The target is UPF0147 protein JW754_03795.

Target sequence: MTDKVKEAIELLEGILNDRGVPRNIKSSIEESMSTLNDPEESENVKLSTVISILDDASNDPNISLYARTKMWDVVSKLEELNR

Starting nanobody (both chains are numbered sequentially): QVQLQESGGGLVAAGGSLRLSCAASGNTSNIITMGWYRQAPGKERELVASISLAGTANYADSVKGRFTISRDNAKNTVYLAMASLKPEDTAVYYCAASPWYLDPPGASDADAWDYWGQGTQVTVSS

Modelled complex:
Amino acid sequence: MTDKVKEAIELLEGILNDRGVPRNIKSSIEESMSTLNDPEESENVKLSTVISILDDASNDPNISLYARTKMWDVVSKLEELNR
Amino acid sequence: QVQLQESGGGLVAAGGSLRLSCAASGNTSNIITMGWYRQAPGKERELVASISLAGTANYADSVKGRFTISRDNAKNTVYLAMASLKPEDTAVYYCAASPWYLDPPGASDADAWDYWGQGTQVTVSS
């Protein structure tokens, strides 16, 4: 597990621990955790997959401003890692 | 399907140390949370420690400062280093794993864990 992938997992676990984030978003994140844990998957695909899931979640018109802001902050950090 | 195999249990004098290991096999990319439970005679099974995929550990109050959980994701193995052992640590220790992230309240719920090992006996003599 690379340092970038470990940091991405830490960021996702931060969302999973946040009681202000809806369960459907947490479920999507939990599905991406197995991709991050897959030794056969490349680092670039791992990070891109997670960014895509979170970006889609942040565009859900029904989530609270709090959850949307949390999502945007994490997406921004993940995009920085993926550069 | 995931299989868990514990090792490292045994008899040890009070104040001594043991290191438990638990190796996972099968569909191991599905293992997100790992942990250790124990069950003493006549008592309910209780969480000892849990560890997230990122390596964040959580401990029962009774073992904090004496036990250390760690995991090697490349080997799909979780360890429990036990130091300063007391007779009240005597129990069967079970390895557990979940395909889900378990926060500390969730990790304390034995029903939240999908996979269990067969258990290894730890006996601490006075």
């Amino acid at each position: 597990m690379t340092d970038k992938v470990k940091e991405a997992i830490e960021l996702l676990e931060g969302i999973l621990n946040d009681r202000g984030v809806p369960r459907n978003i947490k479920s999507s994140i939990e599905e991406s955790m197995s991709t991050l844990n897959d030794p056969e998957e490349s680092e670039n695909v791992k990070l891109s997959t997670v960014i895509s899931i979170l970006d889609d979640a942040s565009n859900d018109p029904n989530i609270s401003l709090y959850a949307r802001t949390k999502m945007w902050d994490v997406v921004s950090k993940l995009e920085e890692l993926n550069r | 399907q995931v299989q868990l195999q514990e090792s490292g249990g045994g008899l040890v004098a009070a104040g001594g140390s043991l290191r438990l290991s638990c190796a996972a096999s099968g569909n191991t990319s599905n293992i997100i949370t790992m942990g250790w439970y124990r069950q003493a005679p006549g008592k309910e099974r209780e969480l000892v420690a849990s560890i997230s995929l990122a390596g964040t550990a959580n401990y029962a109050d009774s073992v904090k400062g004496r036990f250390t959980i760690s995991r090697d994701n490349a080997k799909n193995t979780v360890y429990l280093a036990m130091a300063s052992l007391k007779p009240e640590d005597t129990a069967v220790y079970y390895c557990a794993a979940s395909p889900w992230y378990l926060d500390p309240p969730g990790a304390s719920d034995a029903d939240a864990w999908d996979y269990w090992g067969q258990g290894t006996q730890v006996t601490v003599s006075s």

All structures and outcomes here are model predictions, not experimental measurements.

## Mutant 1

The binder receives Ile31Ser in CDR1, Ser52Asn in CDR2 and Trp100Asn in CDR3. Ile31 makes a backbone hydrogen bond with target Asn37, Ser52 hydrogen-bonds to target Glu13, and Trp100 rests against target Glu30. Predicted binding after these mutations is greatly reduced. No reliable pose emerges, and with three contact positions altered, none can be singled out.

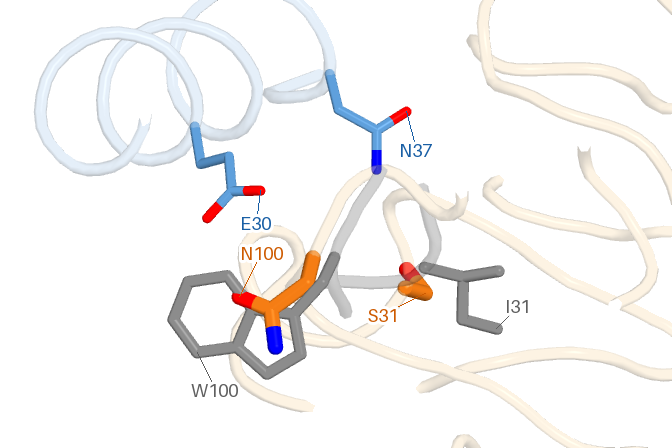
Trp100Asn and Ile31Ser with target Glu30 and Asn37, showing old side chains in gray, new ones in orange and target residues in blue. These views use one predicted model apiece and draw its polar contacts as dashes; the description keeps to bonds found in a majority of the models.

## Mutant 2

Asn30Asp, Ile32His and Ser52Gly replace a residue that grazes target Ser34, one that packs against target Met33, and the serine bonded to target Glu13. Versus the incumbent, still the starting design, this mutant is predicted to bind far more weakly. Its placement is uncertain, possibly because it gives up both a hydrophobic contact and a hydrogen-bonding hydroxyl.

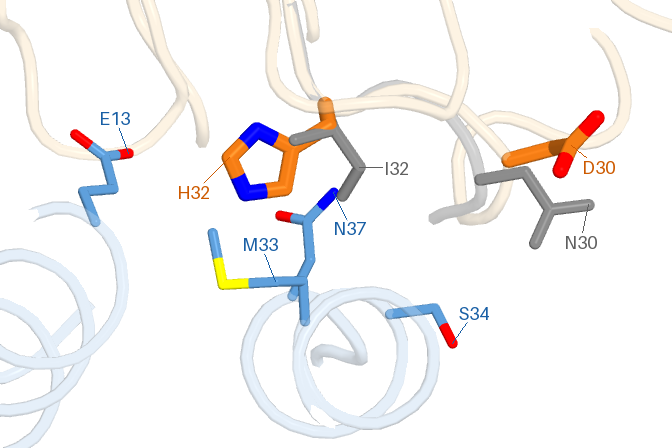
Ile32His and Asn30Asp, overlaid on the earlier pose, with target Glu13, Met33, Ser34 and Asn37.

## Mutant 3

Asn30Arg and Ile32Leu alter the CDR1 residues beside target Ser34 and Met33, while Ser108Arg changes a CDR3 residue without lasting target contact. The combination improves predicted binding and becomes the incumbent.

Leu32 now reaches target Glu30 as well as Met33. Binder Tyr101 gains packing and a backbone hydrogen bond with Glu30, while binder Ala54 loses its backbone bond to target Lys6. Neither arginine adds a contact. Better packing or added positive charge facing an acidic target could be responsible.

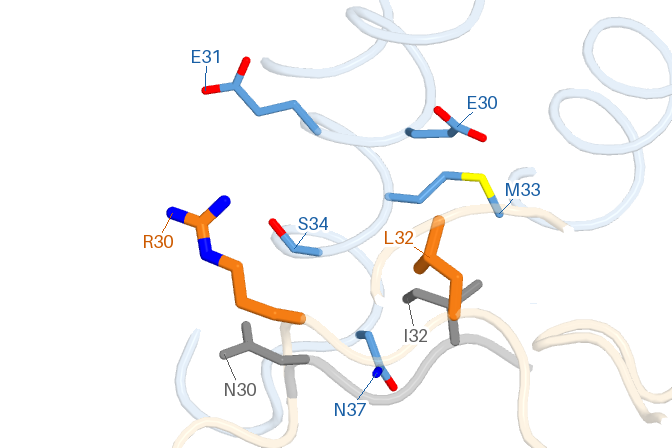
Ile32Leu and Asn30Arg with target Glu30, Glu31, Met33, Ser34 and Asn37.

## Mutant 4

The mutations are Ser29Gln, Leu53Asp and Tyr101His. On the target, Ser29 contacts Asn37 and Asp38, Leu53 contacts Ile9, Asn37 and Glu13, and Tyr101 spans Glu13, Leu16, Asn17 and Glu30. Computed binding falls sharply, leaving no dependable pose. A carboxylate between target Ile9 and Glu13 seems unfavorable, although the other mutations may contribute.

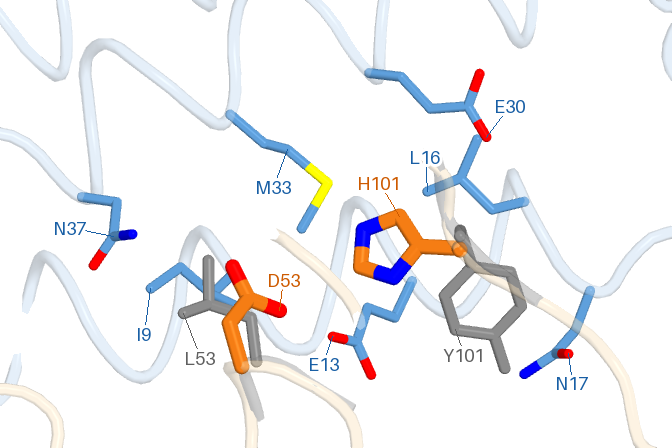
Tyr101His and Leu53Asp, overlaid on the earlier pose, with target Ile9, Glu13, Leu16, Asn17, Glu30 and Asn37.

## Mutant 5

Ser29Ala removes a hydroxyl beside target Asp38, while Leu32Phe and Leu53Phe enlarge the leucines against target Met33 and Ile9, respectively. Relative to the incumbent, the mutant is expected to be a much weaker binder. The complex cannot be modelled convincingly, perhaps because rigid rings do not fit where the leucines do.

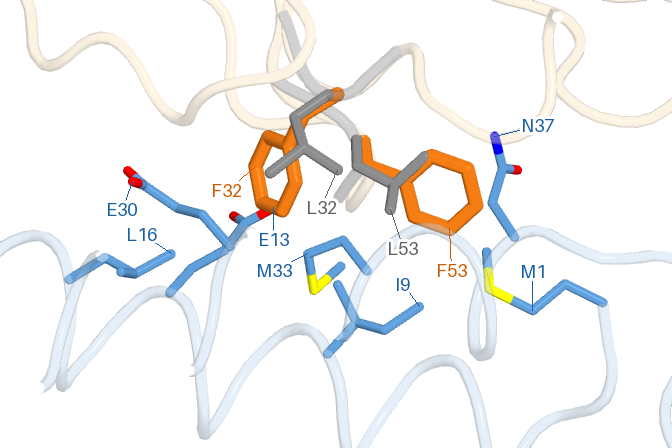
Leu53Phe and Leu32Phe with target Ile9, Glu30, Met33 and Asn37.

## Mutant 6

Arg30Lys changes a residue that brushes target Ser34, and Ser52Ala removes the hydroxyl beside target Glu13. The pair impairs predicted binding.

Lys30 keeps the charge and the marginal contact, but Ala52 cannot supply the hydrogen bond. Binder Ala54 also stops packing against Glu13, although binder Leu53 gains contact with target Met33. The missing hydroxyl is the likelier cause.

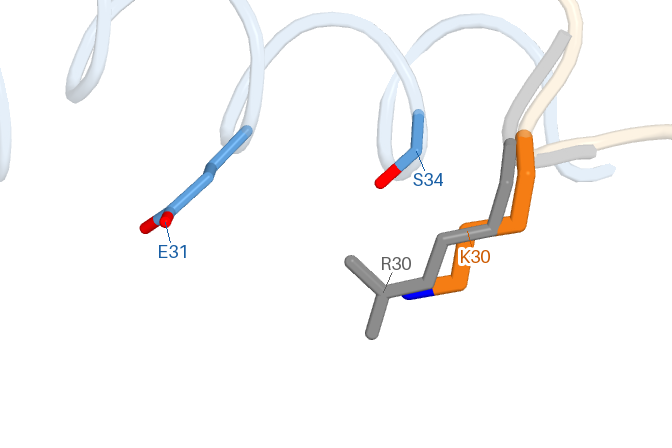
Arg30Lys with target Glu31 and Ser34.

## Mutant 7

Ala110Pro changes a CDR3 residue that makes no persistent target contact. Modelled binding afterward is essentially unchanged, and the incumbent stays. Proline also remains off the interface, so the loop appears to tolerate it without benefit.

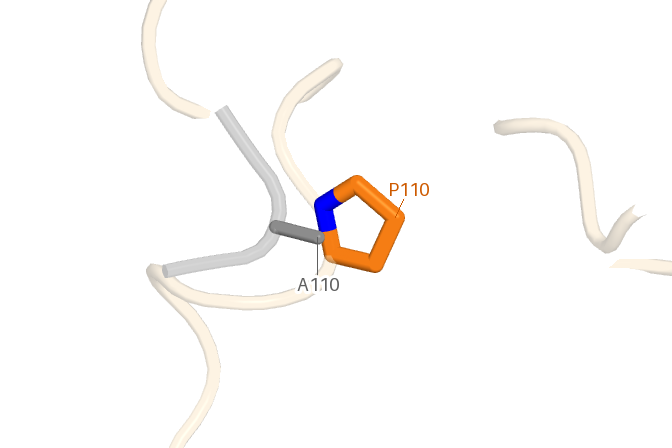
Ala110Pro, with no target residue close enough to draw.

## Mutant 8

Pro105Asp changes another CDR3 residue lying off the interface. Against the incumbent, this mutant is predicted to be the stronger binder, and it is carried forward. Asp105 makes no stable contact, though binder Ala54 regains its backbone bond to target Lys6. The local contacts do not explain the gain; altered loop flexibility is one possibility.

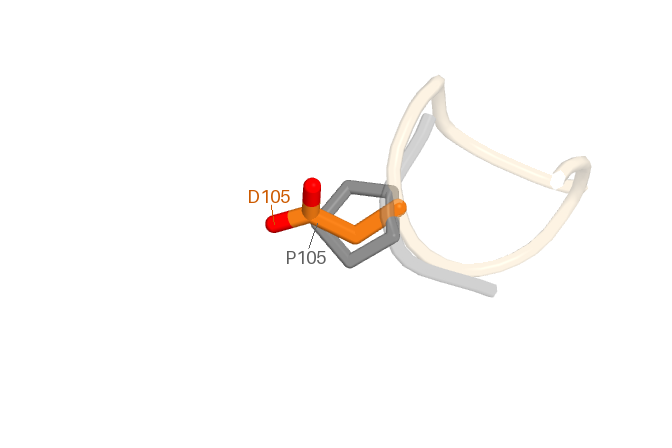
Pro105Asp, with no target residue near enough to show.

## Mutant 9

Ser29Asp replaces the serine against target Asp38, and Tyr101Trp replaces the tyrosine that hydrogen-bonds to target Asn17. Together they severely impair computed binding.

Asp29 retains the backbone bond to target Asn37 but brings its negative charge close to Asp38. Trp101 preserves the tyrosine's packing while losing the bond to Asn17. Charge repulsion is a plausible cause, but this mutant alone cannot separate the two effects.

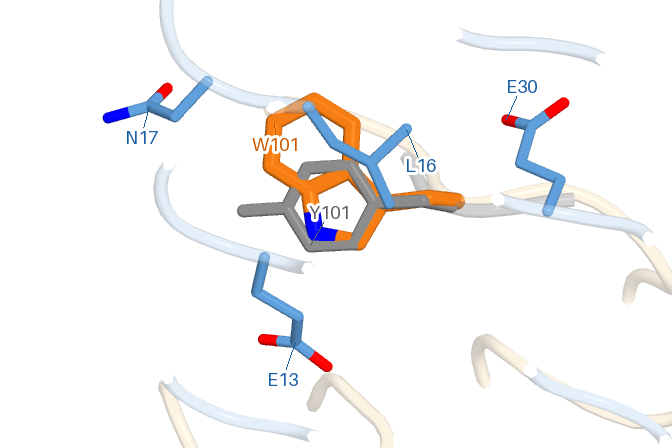
Tyr101Trp with target Glu13, Leu16, Asn17 and Glu30.

## Mutant 10

Trp100Arg is paired with Tyr101Trp. Both original residues pack against target Glu30, and the tyrosine also covers target Glu13, Leu16 and Asn17. Predicted binding improves, and this mutant becomes the incumbent.

Arg100 still packs against Glu30, where its charge may help, although no salt bridge is seen. Trp101 gives up the Asn17 hydrogen bond but extends to target Met33. Binder Ser29 gains a backbone bond to target Ser34, and binder Ala54 loses its bond to target Lys6. Trp101 is evidently acceptable here, which points toward Asp29 as the liability in mutant 9.

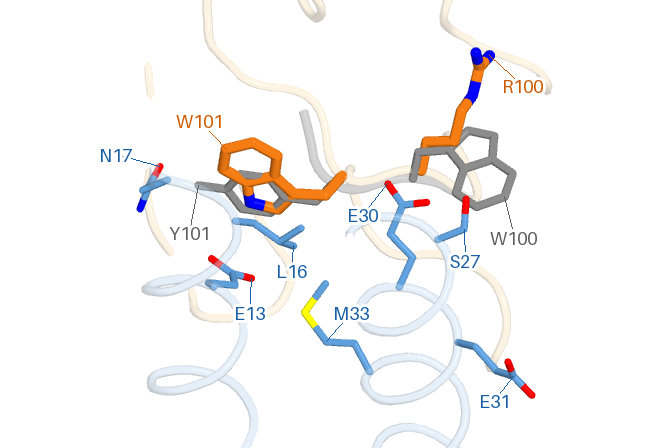
Tyr101Trp and Trp100Arg with target Glu13, Leu16, Asn17, Glu30 and Met33.

## Mutant 11

Ser29Phe replaces the serine lying along target Ser34, Asn37 and Asp38, and Trp101Tyr reverts the ring that reaches target Met33. Compared with the incumbent, the mutant is expected to bind more weakly.

Phe29 adds packing against Asn37 but lacks the backbone bond to Ser34. Tyr101 recovers the hydrogen bond to target Asn17 while losing its packing there and against Met33. Either mutation could account for the decline.

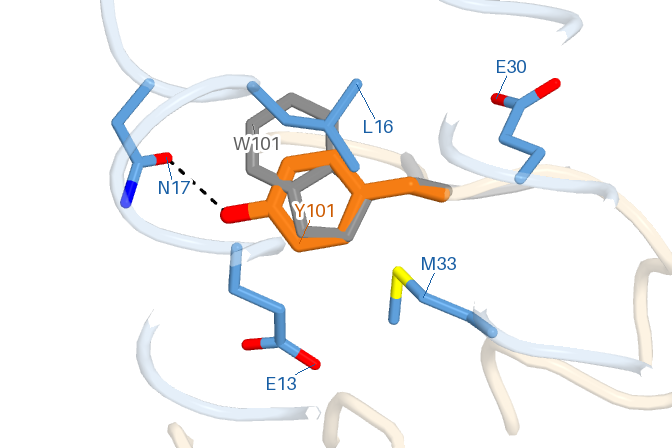
Trp101Tyr with target Glu13, Leu16, Asn17, Glu30 and Met33.

## Mutant 12

Leu53Arg replaces the leucine that packs against target Ile9, Met33 and Asn37 and bonds through the backbone to target Glu13. This single mutation drastically impairs predicted binding. No credible pose remains, suggesting that this largely hydrophobic patch cannot accommodate a long, charged side chain, despite the neighboring glutamate.

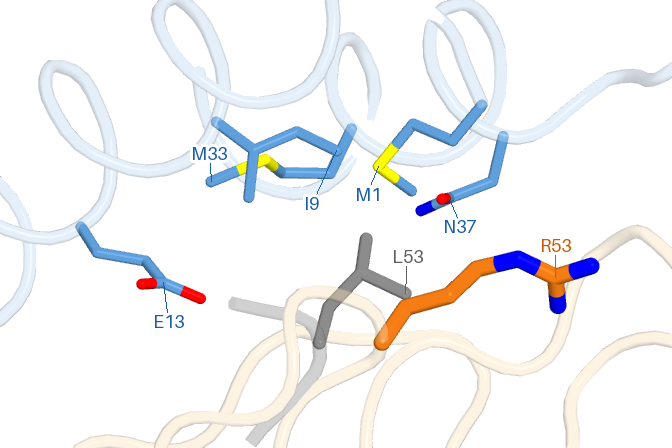
Leu53Arg with target Met1, Ile9, Glu13, Met33 and Asn37.

## Mutant 13

Ser29Asp and Arg100Asn change the residues against target Asp38 and Glu30, respectively. Modelled binding after these mutations is much reduced.

Asp29 again sits near the like charge of Asp38, and loses both the packing there and the backbone bond to target Ser34. The shorter Asn100 hardly reaches Glu30. Repulsion would fit both Asp29 mutants, with lost packing at position 100 possibly adding to it.

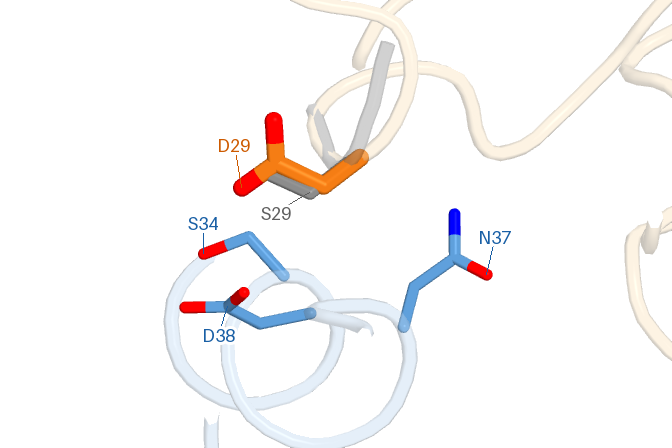
Ser29Asp with target Ser34, Asn37 and Asp38.

## Mutant 14

Ser52His replaces the serine that hydrogen-bonds to target Glu13. Versus the incumbent, the mutant is predicted to be far weaker.

His52 makes only glancing contact with Glu13, and binder Leu53 and Ala54 both lose their backbone bonds to it. A new bond from binder Thr56 to Glu13 does not compensate, and binder Ser29 also loses its bond to target Ser34. The ring probably pushes CDR2 out of the arrangement that a small hydroxyl supports.

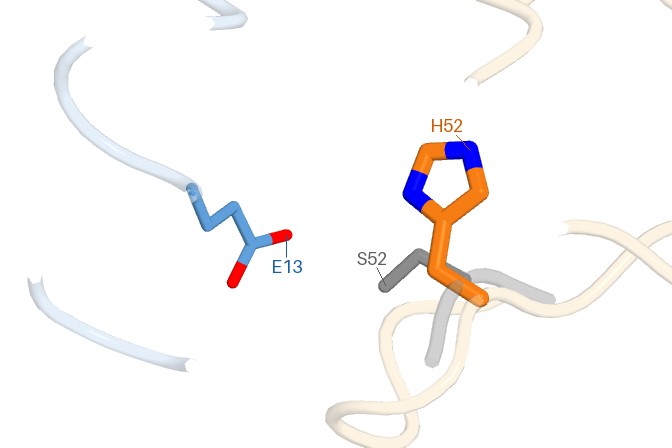
Ser52His with target Glu13.

## Mutant 15

Arg30Gln, Leu53Arg and Trp101Asn alter a marginal contact with target Ser34 and the two residues that pack broadly around target Glu13 and Met33. The combination greatly impairs expected binding. The pose is unresolved, as with Leu53Arg alone, so little can be inferred about the other two mutations.

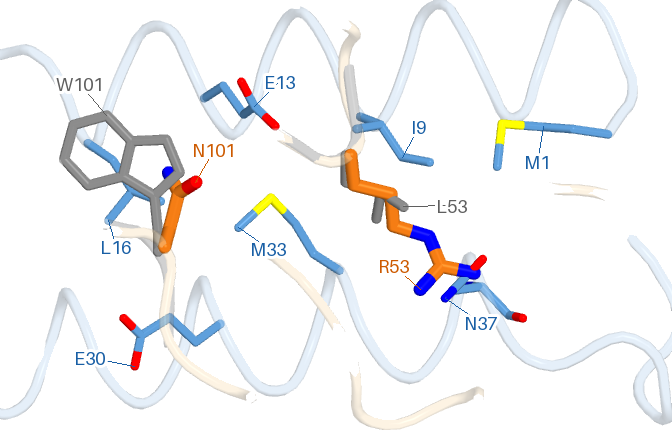
Trp101Asn and Leu53Arg, overlaid on the earlier pose, with target Ile9, Glu13, Leu16, Glu30, Met33 and Asn37.

## Mutant 16

Ser29His and Arg100Thr revisit the residues against target Asp38 and Glu30. Computed binding is about the same, and the incumbent is retained.

His29 keeps the Asp38 packing and the backbone bond to target Asn37, but not the bond to target Ser34. Thr100 still packs against Glu30. Unless the mutations offset each other, neither the Ser34 bond nor a positive charge at position 100 is essential.

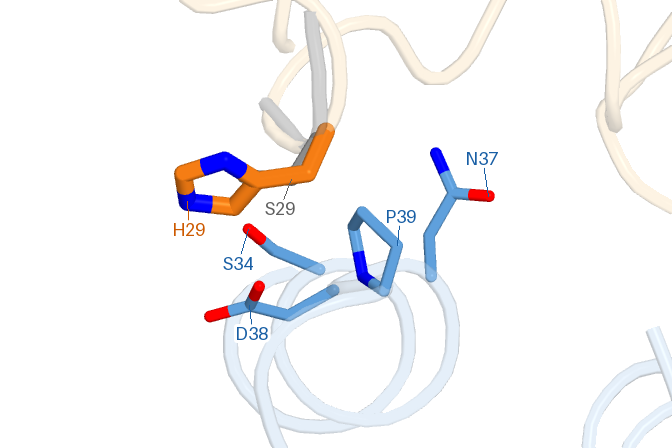
Ser29His with target Ser34, Asn37, Asp38 and Pro39.

## Mutant 17

Ile31Leu changes a residue with a backbone bond to target Asn37. Ala54Lys enlarges one that packs against target Glu10 and Glu13 and bonds through the backbone to the latter. Next to the incumbent, this mutant is predicted to bind far more weakly. It has no trustworthy pose. Lysine may be too large despite its complementary charge, though Leu31 could also disturb CDR1.

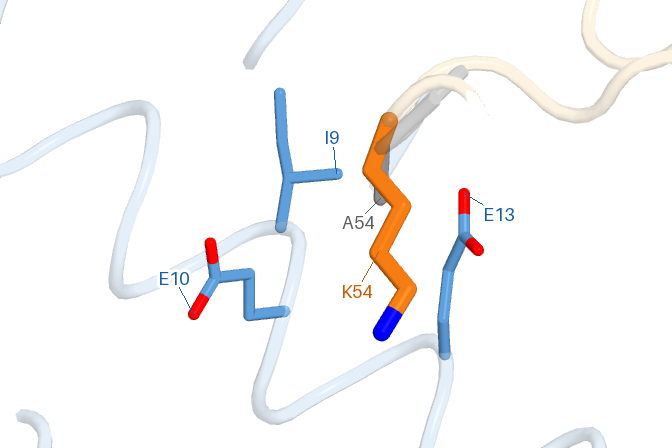
Ala54Lys with target Ile9, Glu10 and Glu13.

## Final design and target preferences

Mutant 10 is the best design overall, carrying Asn30Arg, Ile32Leu, Trp100Arg, Tyr101Trp, Pro105Asp and Ser108Arg. Its interface is modelled with confidence, and its predicted binding is far better than that of the starting design.

Final sequence: QVQLQESGGGLVAAGGSLRLSCAASGNTSRILTMGWYRQAPGKERELVASISLAGTANYADSVKGRFTISRDNAKNTVYLAMASLKPEDTAVYYCAASPRWLDPDGARDADAWDYWGQGTQVTVSS

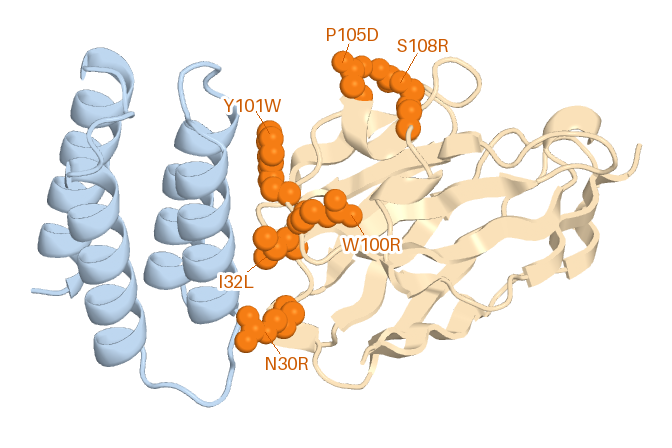
The final complex, with the target in pale blue, the binder in pale orange and side chains that differ from the start as orange spheres.

The predictions favor a binder that holds target Glu13 with a small hydroxyl at position 52 and backbone bonds from positions 53 and 54, where leucine and alanine are best retained. They also favor covering the helical surface around target Ile9, Leu16, Glu30 and Met33 with Leu32, Leu53 and a large aromatic at 101, tryptophan in the best design. Binder positions 29 and 31 hold target Asn37 through backbone bonds. Position 100 appears to accept varied side chains that keep contact with target Glu30.

The predictions most clearly disfavor histidine at 52 and arginine at 53. Evidence from combined mutations also argues against removing the hydroxyl at 52, placing aspartate at 29 beside target Asp38, or enlarging positions 32, 53 and 54. Although the site is acidic, positive charge appears to be no substitute for a close fit.